Target, CinA protein: MISKKKITISVAESCTGGLLGAAITSVPGSSEYFFGGVVTYSNDSKENILKVQKSSMMMNGAVSKETAESMASGVRELFGTDIAISITGIAGPGGGTDVKPVGLVWMGVSTKDGNFAKKFNFKGNRDKIRSSAVDSALRLLIETINDLG

Starting antibody Fv, with heavy (HC) and light (LC) chains each numbered sequentially: VH: DVQLQESGPSLVKPSQTLSLTCSVTGDSIEVLSLSWIRKFPGNRLEYMGYVKKNGKTGYNPSLKSRISITRDTSKNQYYLDLNSVTTEDTATYYCANYFLEYWGQGTLVTVSA VL: DIVLTQSPATLSVTPGNSVSLSCRASQSAFQYIHWYQQKSHESPRLLIKFTTMRESGIPSRFSGSGSGTDFTLSINSVETEDFGMYFCQQDFSKIRTFGGGTKLEIK

Computed backbone of the complex, before any changes:
Amino acid sequence: MISKKKITISVAESCTGGLLGAAITSVPGSSEYFFGGVVTYSNDSKENILKVQKSSMMMNGAVSKETAESMASGVRELFGTDIAISITGIAGPGGGTDVKPVGLVWMGVSTKDGNFAKKFNFKGNRDKIRSSAVDSALRLLIETINDLG
Amino acid sequence: DVQLQESGPSLVKPSQTLSLTCSVTGDSIEVLSLSWIRKFPGNRLEYMGYVKKNGKTGYNPSLKSRISITRDTSKNQYYLDLNSVTTEDTATYYCANYFLEYWGQGTLVTVSA
Amino acid sequence: DIVLTQSPATLSVTPGNSVSLSCRASQSAFQYIHWYQQKSHESPRLLIKFTTMRESGIPSRFSGSGSGTDFTLSINSVETEDFGMYFCQQDFSKIRTFGGGTKLEIK
């Protein structure tokens, strides 16, 4: 059953600022599978902690498929977990452009089978965008766990 | 916004196949990962199974090989077939998205002679 | 299978008072416990997701918590529209399970 399935996870957050880790740890027992996470809010921290390439961020931006995948791969390696989820996006109220509007969020996934990312366009104010990102990350996580089993 | 609507016969005889359709309508419809759930008389809910966006299915072991969930993505329709029904299959049948966040209205199916 | 046991089966309450509904899991589902309300002739409505997160549009009088295998839905100052069935549900496994439900009725 599920209790014999020892899947471990780690997270890398930017725009959510630690809210994903807080949501995971809000229920006692999360330490059985959640190894930890990092909040890499600046581009320097993405590079220094998660080894995201500066040149890639300059070319693609911090909010991009490429950065999300690199963040997930980086945190997976950092914590040595089976799965990693990353979140990078524009929570607003500012920071958006015509090409990358407020509400744009990329989530990366890294597993032994490779890396991929999903794009989201959330509506609402900063708080709603951040909470929607947490919700979608938790769903992406369980979907990923179930696909590995 | 996306809406789900179940349709099909309200009365099925024992030993026949119960066949239901879930129709998806709304703005910017995409292929869904979709679940089927039923509620028995007496308010017990049972998860029946799913079909994912990639076409992969999973079924409740209690239904064994009696259940089949299929789809026609060109019509935005999802189908439930339950073979060899008995009166114990009388229930209200729901479709919902994979994560059970939004549900159809439900359709009562009675199995009786 | 993760078996969810809800208690009590029926809970009678005077509007304005507060209640707690219990859901016990046979093994850990971590934060993947969700709560639904179902009124007569309606579809289930998601109230609380991931044990503690209130769904958009759900009044703040609804809250959720968990400890180990014990999970609770709390309703502060019950209103007349709150009467109906409440179900917990786990989706930590691919094949989800539901609790047997708690009927909330007027005292």

All structures and effects on binding described here were predicted by a model, and none was measured in a laboratory.

## Variant 1: LC F30→A + LC K49→Q

This pair ranked far worse than the starting design. LC F30 in CDR-L1 had rested against target G29, E32 and Y33, while the framework residue LC K49 formed a salt bridge with target D135. The variant docked differently, with the alanine only grazing target G80 and the glutamine finding no stable partner. An aromatic surface and a charge pair disappeared together, so their costs could not be separated.

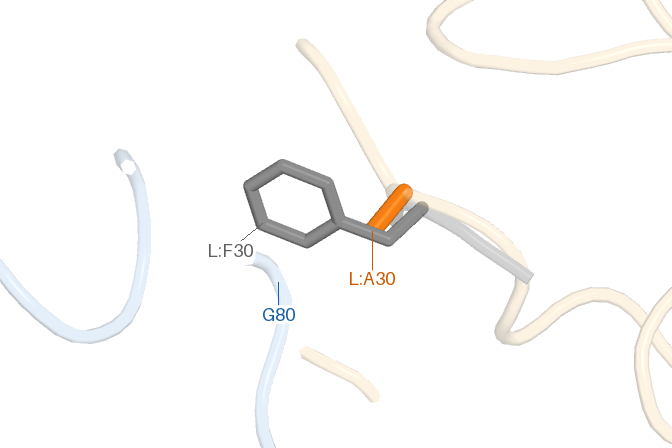
LC F30→A near target G80, with the old binder overlaid on the new pose, the old side chain in gray, the new one in orange and target residues in blue. These views use one predicted model apiece and draw its polar contacts as dashes; some don't hold up in repeat predictions, and the text doesn't count them.

## Variant 2: LC F50→S

The calculation strongly disfavored this mutation. LC F50 in CDR-L2 had lain against L138 and R139 on a target helix, and with serine the model could not place the binder reliably. A phenyl ring can cover both a leucine and the aliphatic stem of an arginine, which a small polar side chain probably could not do.

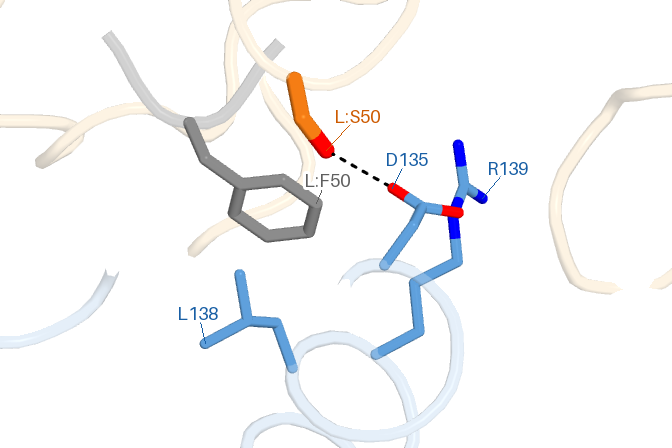
LC F50→S beside target D135, L138 and R139.

## Variant 3: LC F50→D + LC F92→I

Together, these mutations were expected to reduce affinity sharply. They removed the LC F50 ring from target L138 and R139, and the LC F92 ring in CDR-L3 from target I2. No dependable complex emerged. Aspartate seemed a poor match for a partly hydrophobic patch near target D135, although the isoleucine may also have contributed.

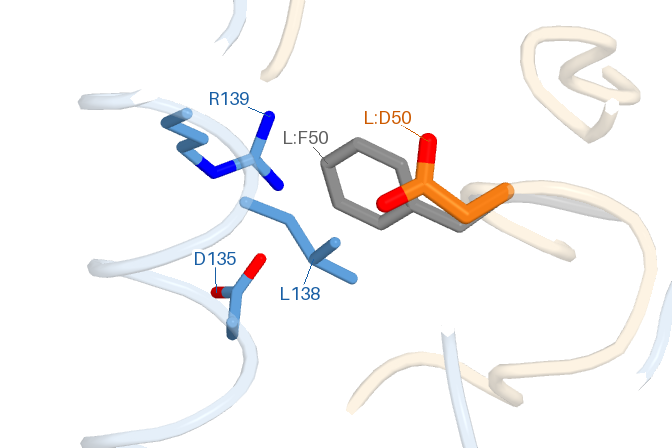
LC F50→D with target D135, L138 and R139, the variant superimposed on the earlier design's pose.

## Variant 4: LC F50→R

Arginine at LC 50 was predicted to be highly deleterious. The phenylalanine's contacts with target L138 and R139 gave way to an uncertain binding mode. Since arginine is large, bulk alone apparently could not replace the ring, and a positive charge beside target R139 may have added repulsion.

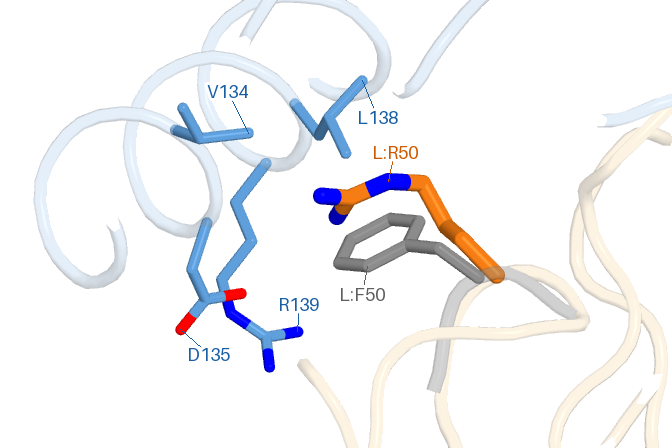
LC F50→R placed on the earlier design's pose, with target V134, D135, L138 and R139.

## Variant 5: LC F92→D

This variant ranked worse than the running best, which was still the starting design. Where phenylalanine had met target I2, aspartate only brushed target N146, and the binder shifted. LC F30, Y32 and F50 picked up contacts with target I145, V27 and I142, respectively, but LC Q31 lost its hydrogen bond to target Y33. The added packing apparently did not make up for the lost interactions and a carboxylate without a good partner.

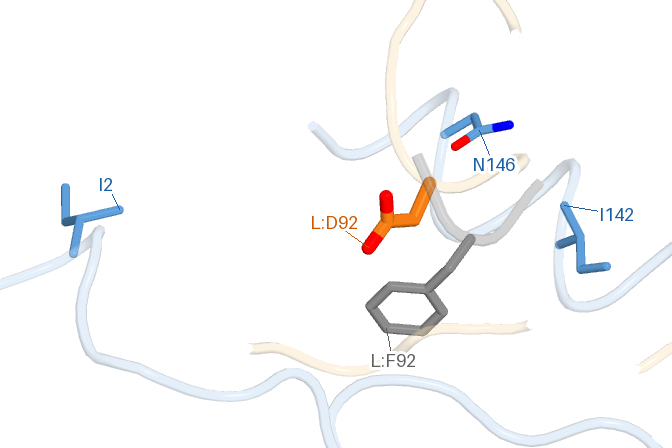
LC F92→D among target I2, I142 and N146.

## Variant 6: HC K52→N + LC F50→K

A large drop in affinity was predicted for this combination. HC K52 in CDR-H2 had formed a salt bridge with target D147, and LC F50 had covered target L138 and R139. The new complex was too uncertain to interpret. The earlier single mutations at LC 50 suggested that losing the ring could have been enough, leaving the effect of the asparagine unknown.

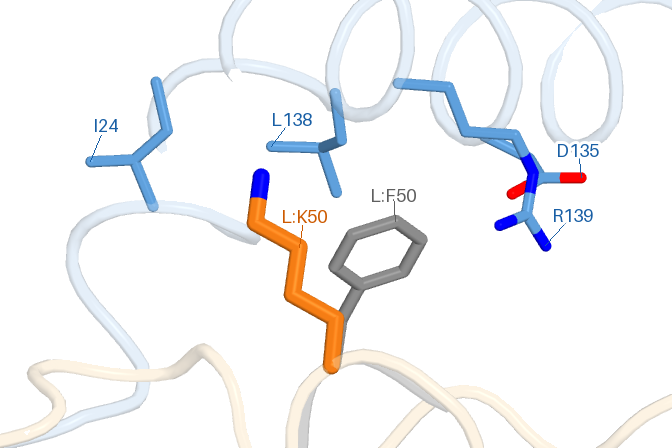
LC F50→K with target I24, D135, L138 and R139, after overlaying the variant on the earlier design's pose.

## Variant 7: HC F99→L

Leucine at this CDR-H3 position was heavily disfavored by the calculation. HC F99 had leaned on target R139, and the variant had no well-defined docking. Leucine kept the hydrophobic character but was shorter and lacked the flat aromatic face that suits an arginine, so reach or shape probably mattered.

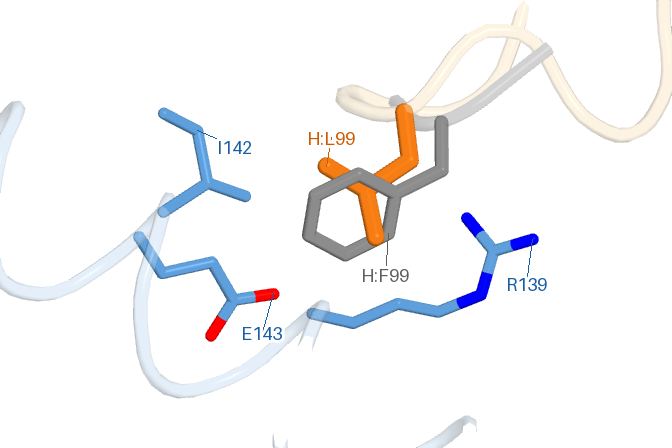
HC F99→L next to target R139, I142 and E143.

## Variant 8: LC F92→E

With glutamate at LC 92, the design ranked far worse. The ring that had touched target I2 was gone, and the model settled on no convincing arrangement. Taken with the aspartate variant, this suggested that negative charge was unwelcome here, perhaps because the nearby target helix carried E143 and D147.

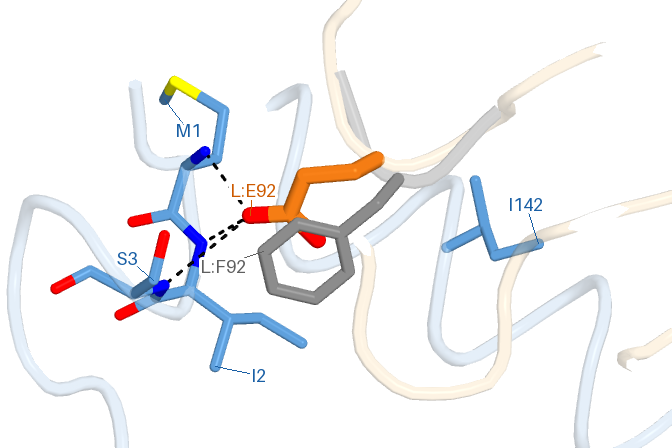
LC F92→E alongside target M1, I2, S3 and I142.

## Variant 9: LC K49→H

This mutation was expected to reduce affinity substantially. Histidine stayed against target D135 and hydrogen-bonded to both D135 and R139, while HC F99 gained a contact with target I142. What disappeared was the lysine's salt bridge to D135. That charge pair was probably worth more than hydrogen bonds from a mostly neutral histidine, even though the lysine had sat close to the positive target R139.

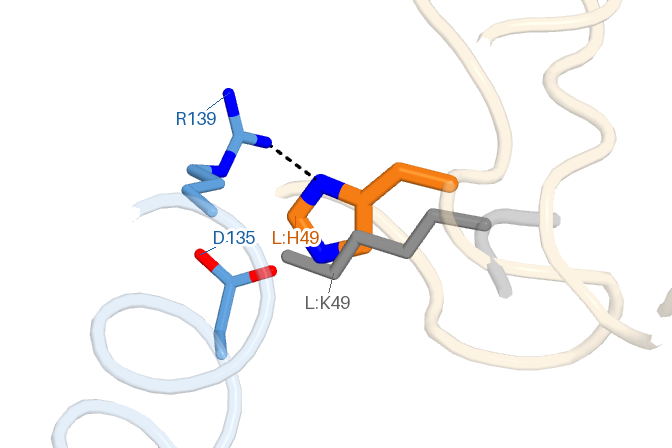
LC K49→H with target D135 and R139.

## Variant 10: LC K49→T + LC F92→Y

The pair was predicted to be strongly deleterious. Threonine could not reproduce the salt bridge to target D135, while tyrosine added a hydroxyl to the ring that had met target I2. The variant yielded no trustworthy contacts. The histidine result made LC 49 the likelier cause, but tyrosine was not tested alone.

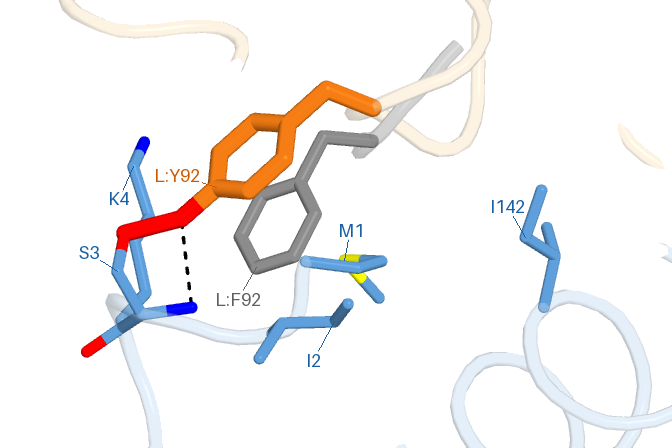
LC F92→Y near target M1, I2, S3, K4 and I142.

## Variant 11: LC F30→D

Aspartate at LC 30 ranked much worse, leaving the starting design as the running best. Without the phenylalanine against target G29, E32 and Y33, the binder's position became uncertain. A short carboxylate offered little nonpolar surface to Y33 and may also have been repelled by E32.

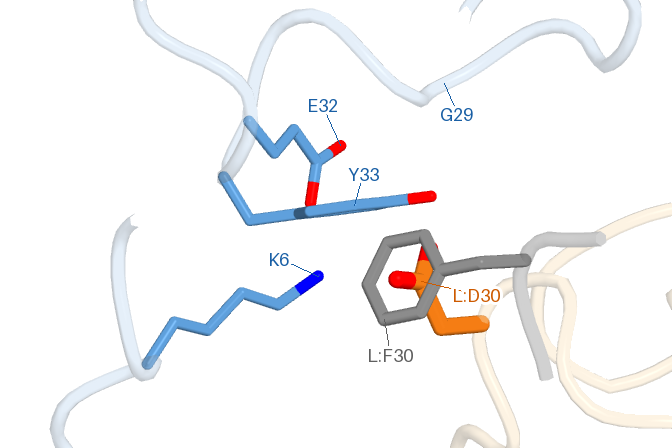
LC F30→D with target K6, G29, E32 and Y33.

## Variant 12: HC F99→M

The calculation disfavored methionine at HC 99, though less severely than leucine. Like phenylalanine, it lay against target R139, so the contacts alone did not explain the decline. Possibly its flexible chain reached the arginine more easily than leucine while still lacking the broad face of a ring.

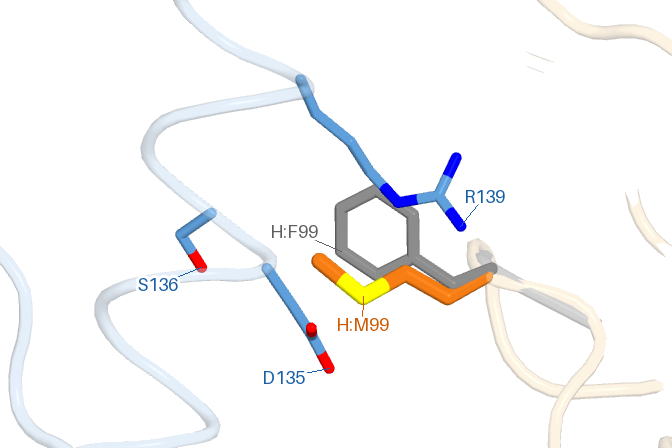
HC F99→M with target D135, S136 and R139, the old binder superimposed on the new pose.

## Variant 13: LC F92→R

This mutation was expected to enhance affinity, and the variant became the running best. LC 92 exchanged its contact with target I2 for hydrogen bonding to target N146, including through the backbone. Salt bridges appeared between HC K52 and target E143 and between LC K94 and target D147, and LC K49 no longer sat near the like charge of target R139. A long, positive hydrogen-bond donor plausibly suited this acidic end of the helix, consistent with the poorer predictions for aspartate and glutamate.

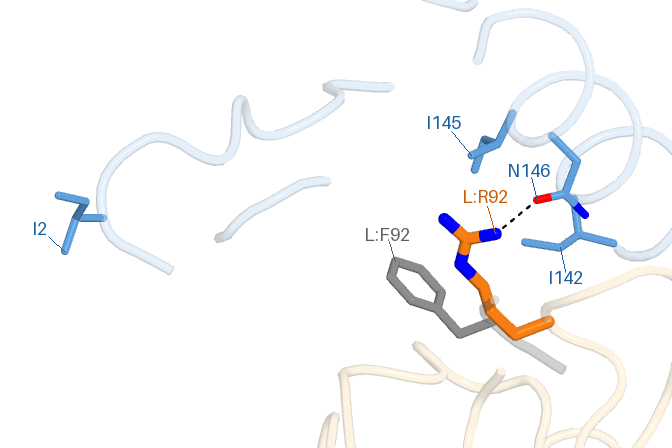
LC F92→R among target I2, I142, I145 and N146.

## Variant 14: HC F99→W

Added on top of LC F92→R, this mutation was predicted to be beneficial and was carried forward. Phenylalanine had contacted only target R139, whereas tryptophan also reached I142 and E143. LC Q31 lost its contact with target V27. The order at HC 99, tryptophan above phenylalanine above methionine and leucine, suggested that a wide aromatic surface fitted this side of the helix.

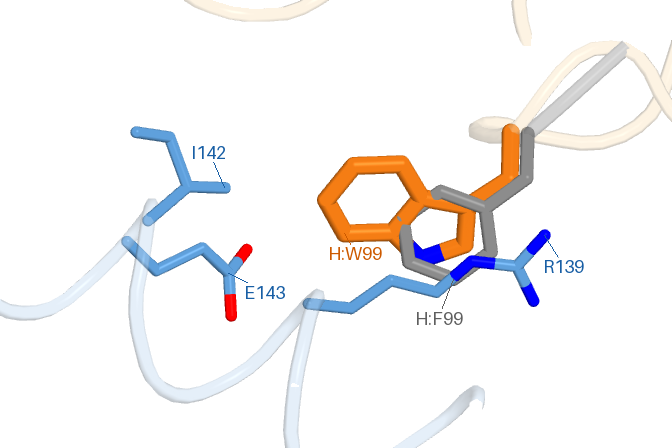
HC F99→W beside target R139, I142 and E143.

## Variant 15: LC F30→M + LC T52→N

This pair ranked better than the running best, and both mutations were kept. LC F30, by then against target Y33 and I142, became a methionine against Y33 and I145. At LC 52 in CDR-L2, asparagine retained the hydrogen bond that threonine had made to target S26.

Nearby, LC Q31 traded its hydrogen bond to target Y33 for one to the backbone of target A23 and regained target V27, while LC M53 also settled against A23. The light chain loops may have fitted this region more closely, but neither mutation could be credited separately.

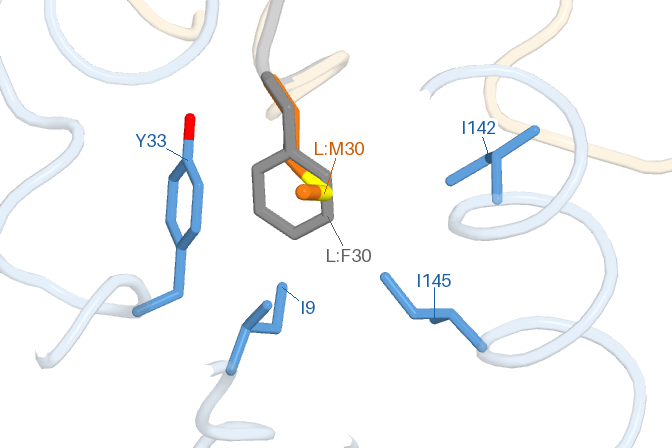
LC F30→M with target I9, Y33, I142 and I145.

## The resulting design and the target's preferences

The best design overall carried HC F99→W + LC F30→M + LC T52→N + LC F92→R, and it ranked far better than the start.

Its sequence: VH: DVQLQESGPSLVKPSQTLSLTCSVTGDSIEVLSLSWIRKFPGNRLEYMGYVKKNGKTGYNPSLKSRISITRDTSKNQYYLDLNSVTTEDTATYYCANYWLEYWGQGTLVTVSA VL: DIVLTQSPATLSVTPGNSVSLSCRASQSAMQYIHWYQQKSHESPRLLIKFTNMRESGIPSRFSGSGSGTDFTLSINSVETEDFGMYFCQQDRSKIRTFGGGTKLEIK

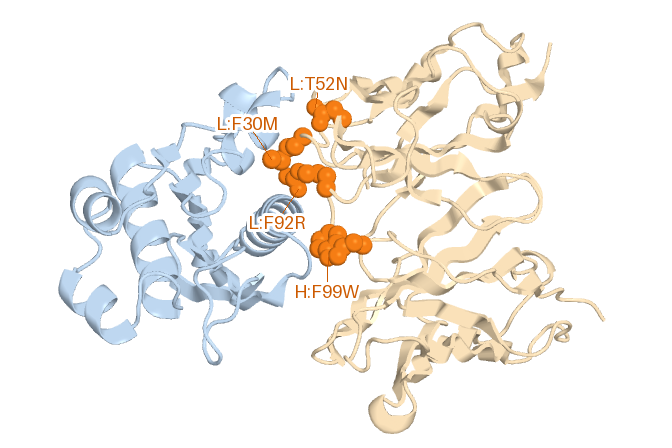
The whole final complex, with the target in pale blue, the binder in pale orange and side chains that differ from the start as orange spheres.

The predictions favored a binder that covered the target's helical stretch from D135 to D147 with aromatic rings and complementary charges. LC 50 did best as phenylalanine, which ended up against target D135, L138 and R139. HC 99 did best as tryptophan, against target R139 and E143. Positive side chains were favored toward both ends, with lysine at LC 49 pairing with target D135 and arginine at LC 92 hydrogen-bonding to target N146. In the final model, HC K52, HC E101 and LC K94 also formed salt bridges with target E143, R139 and D147, respectively, though none was tested in isolation.

On the neighboring patch, the calculation favored a sizeable nonpolar residue at LC 30 for target Y33 and I145, in a design that also kept a hydrogen bond from LC 52 to target S26. The changes it argued against were acidic residues at LC 30 or LC 92, small polar or charged replacements for LC F50, aliphatic replacements for the ring at HC 99, and loss of the positive charge at LC 49.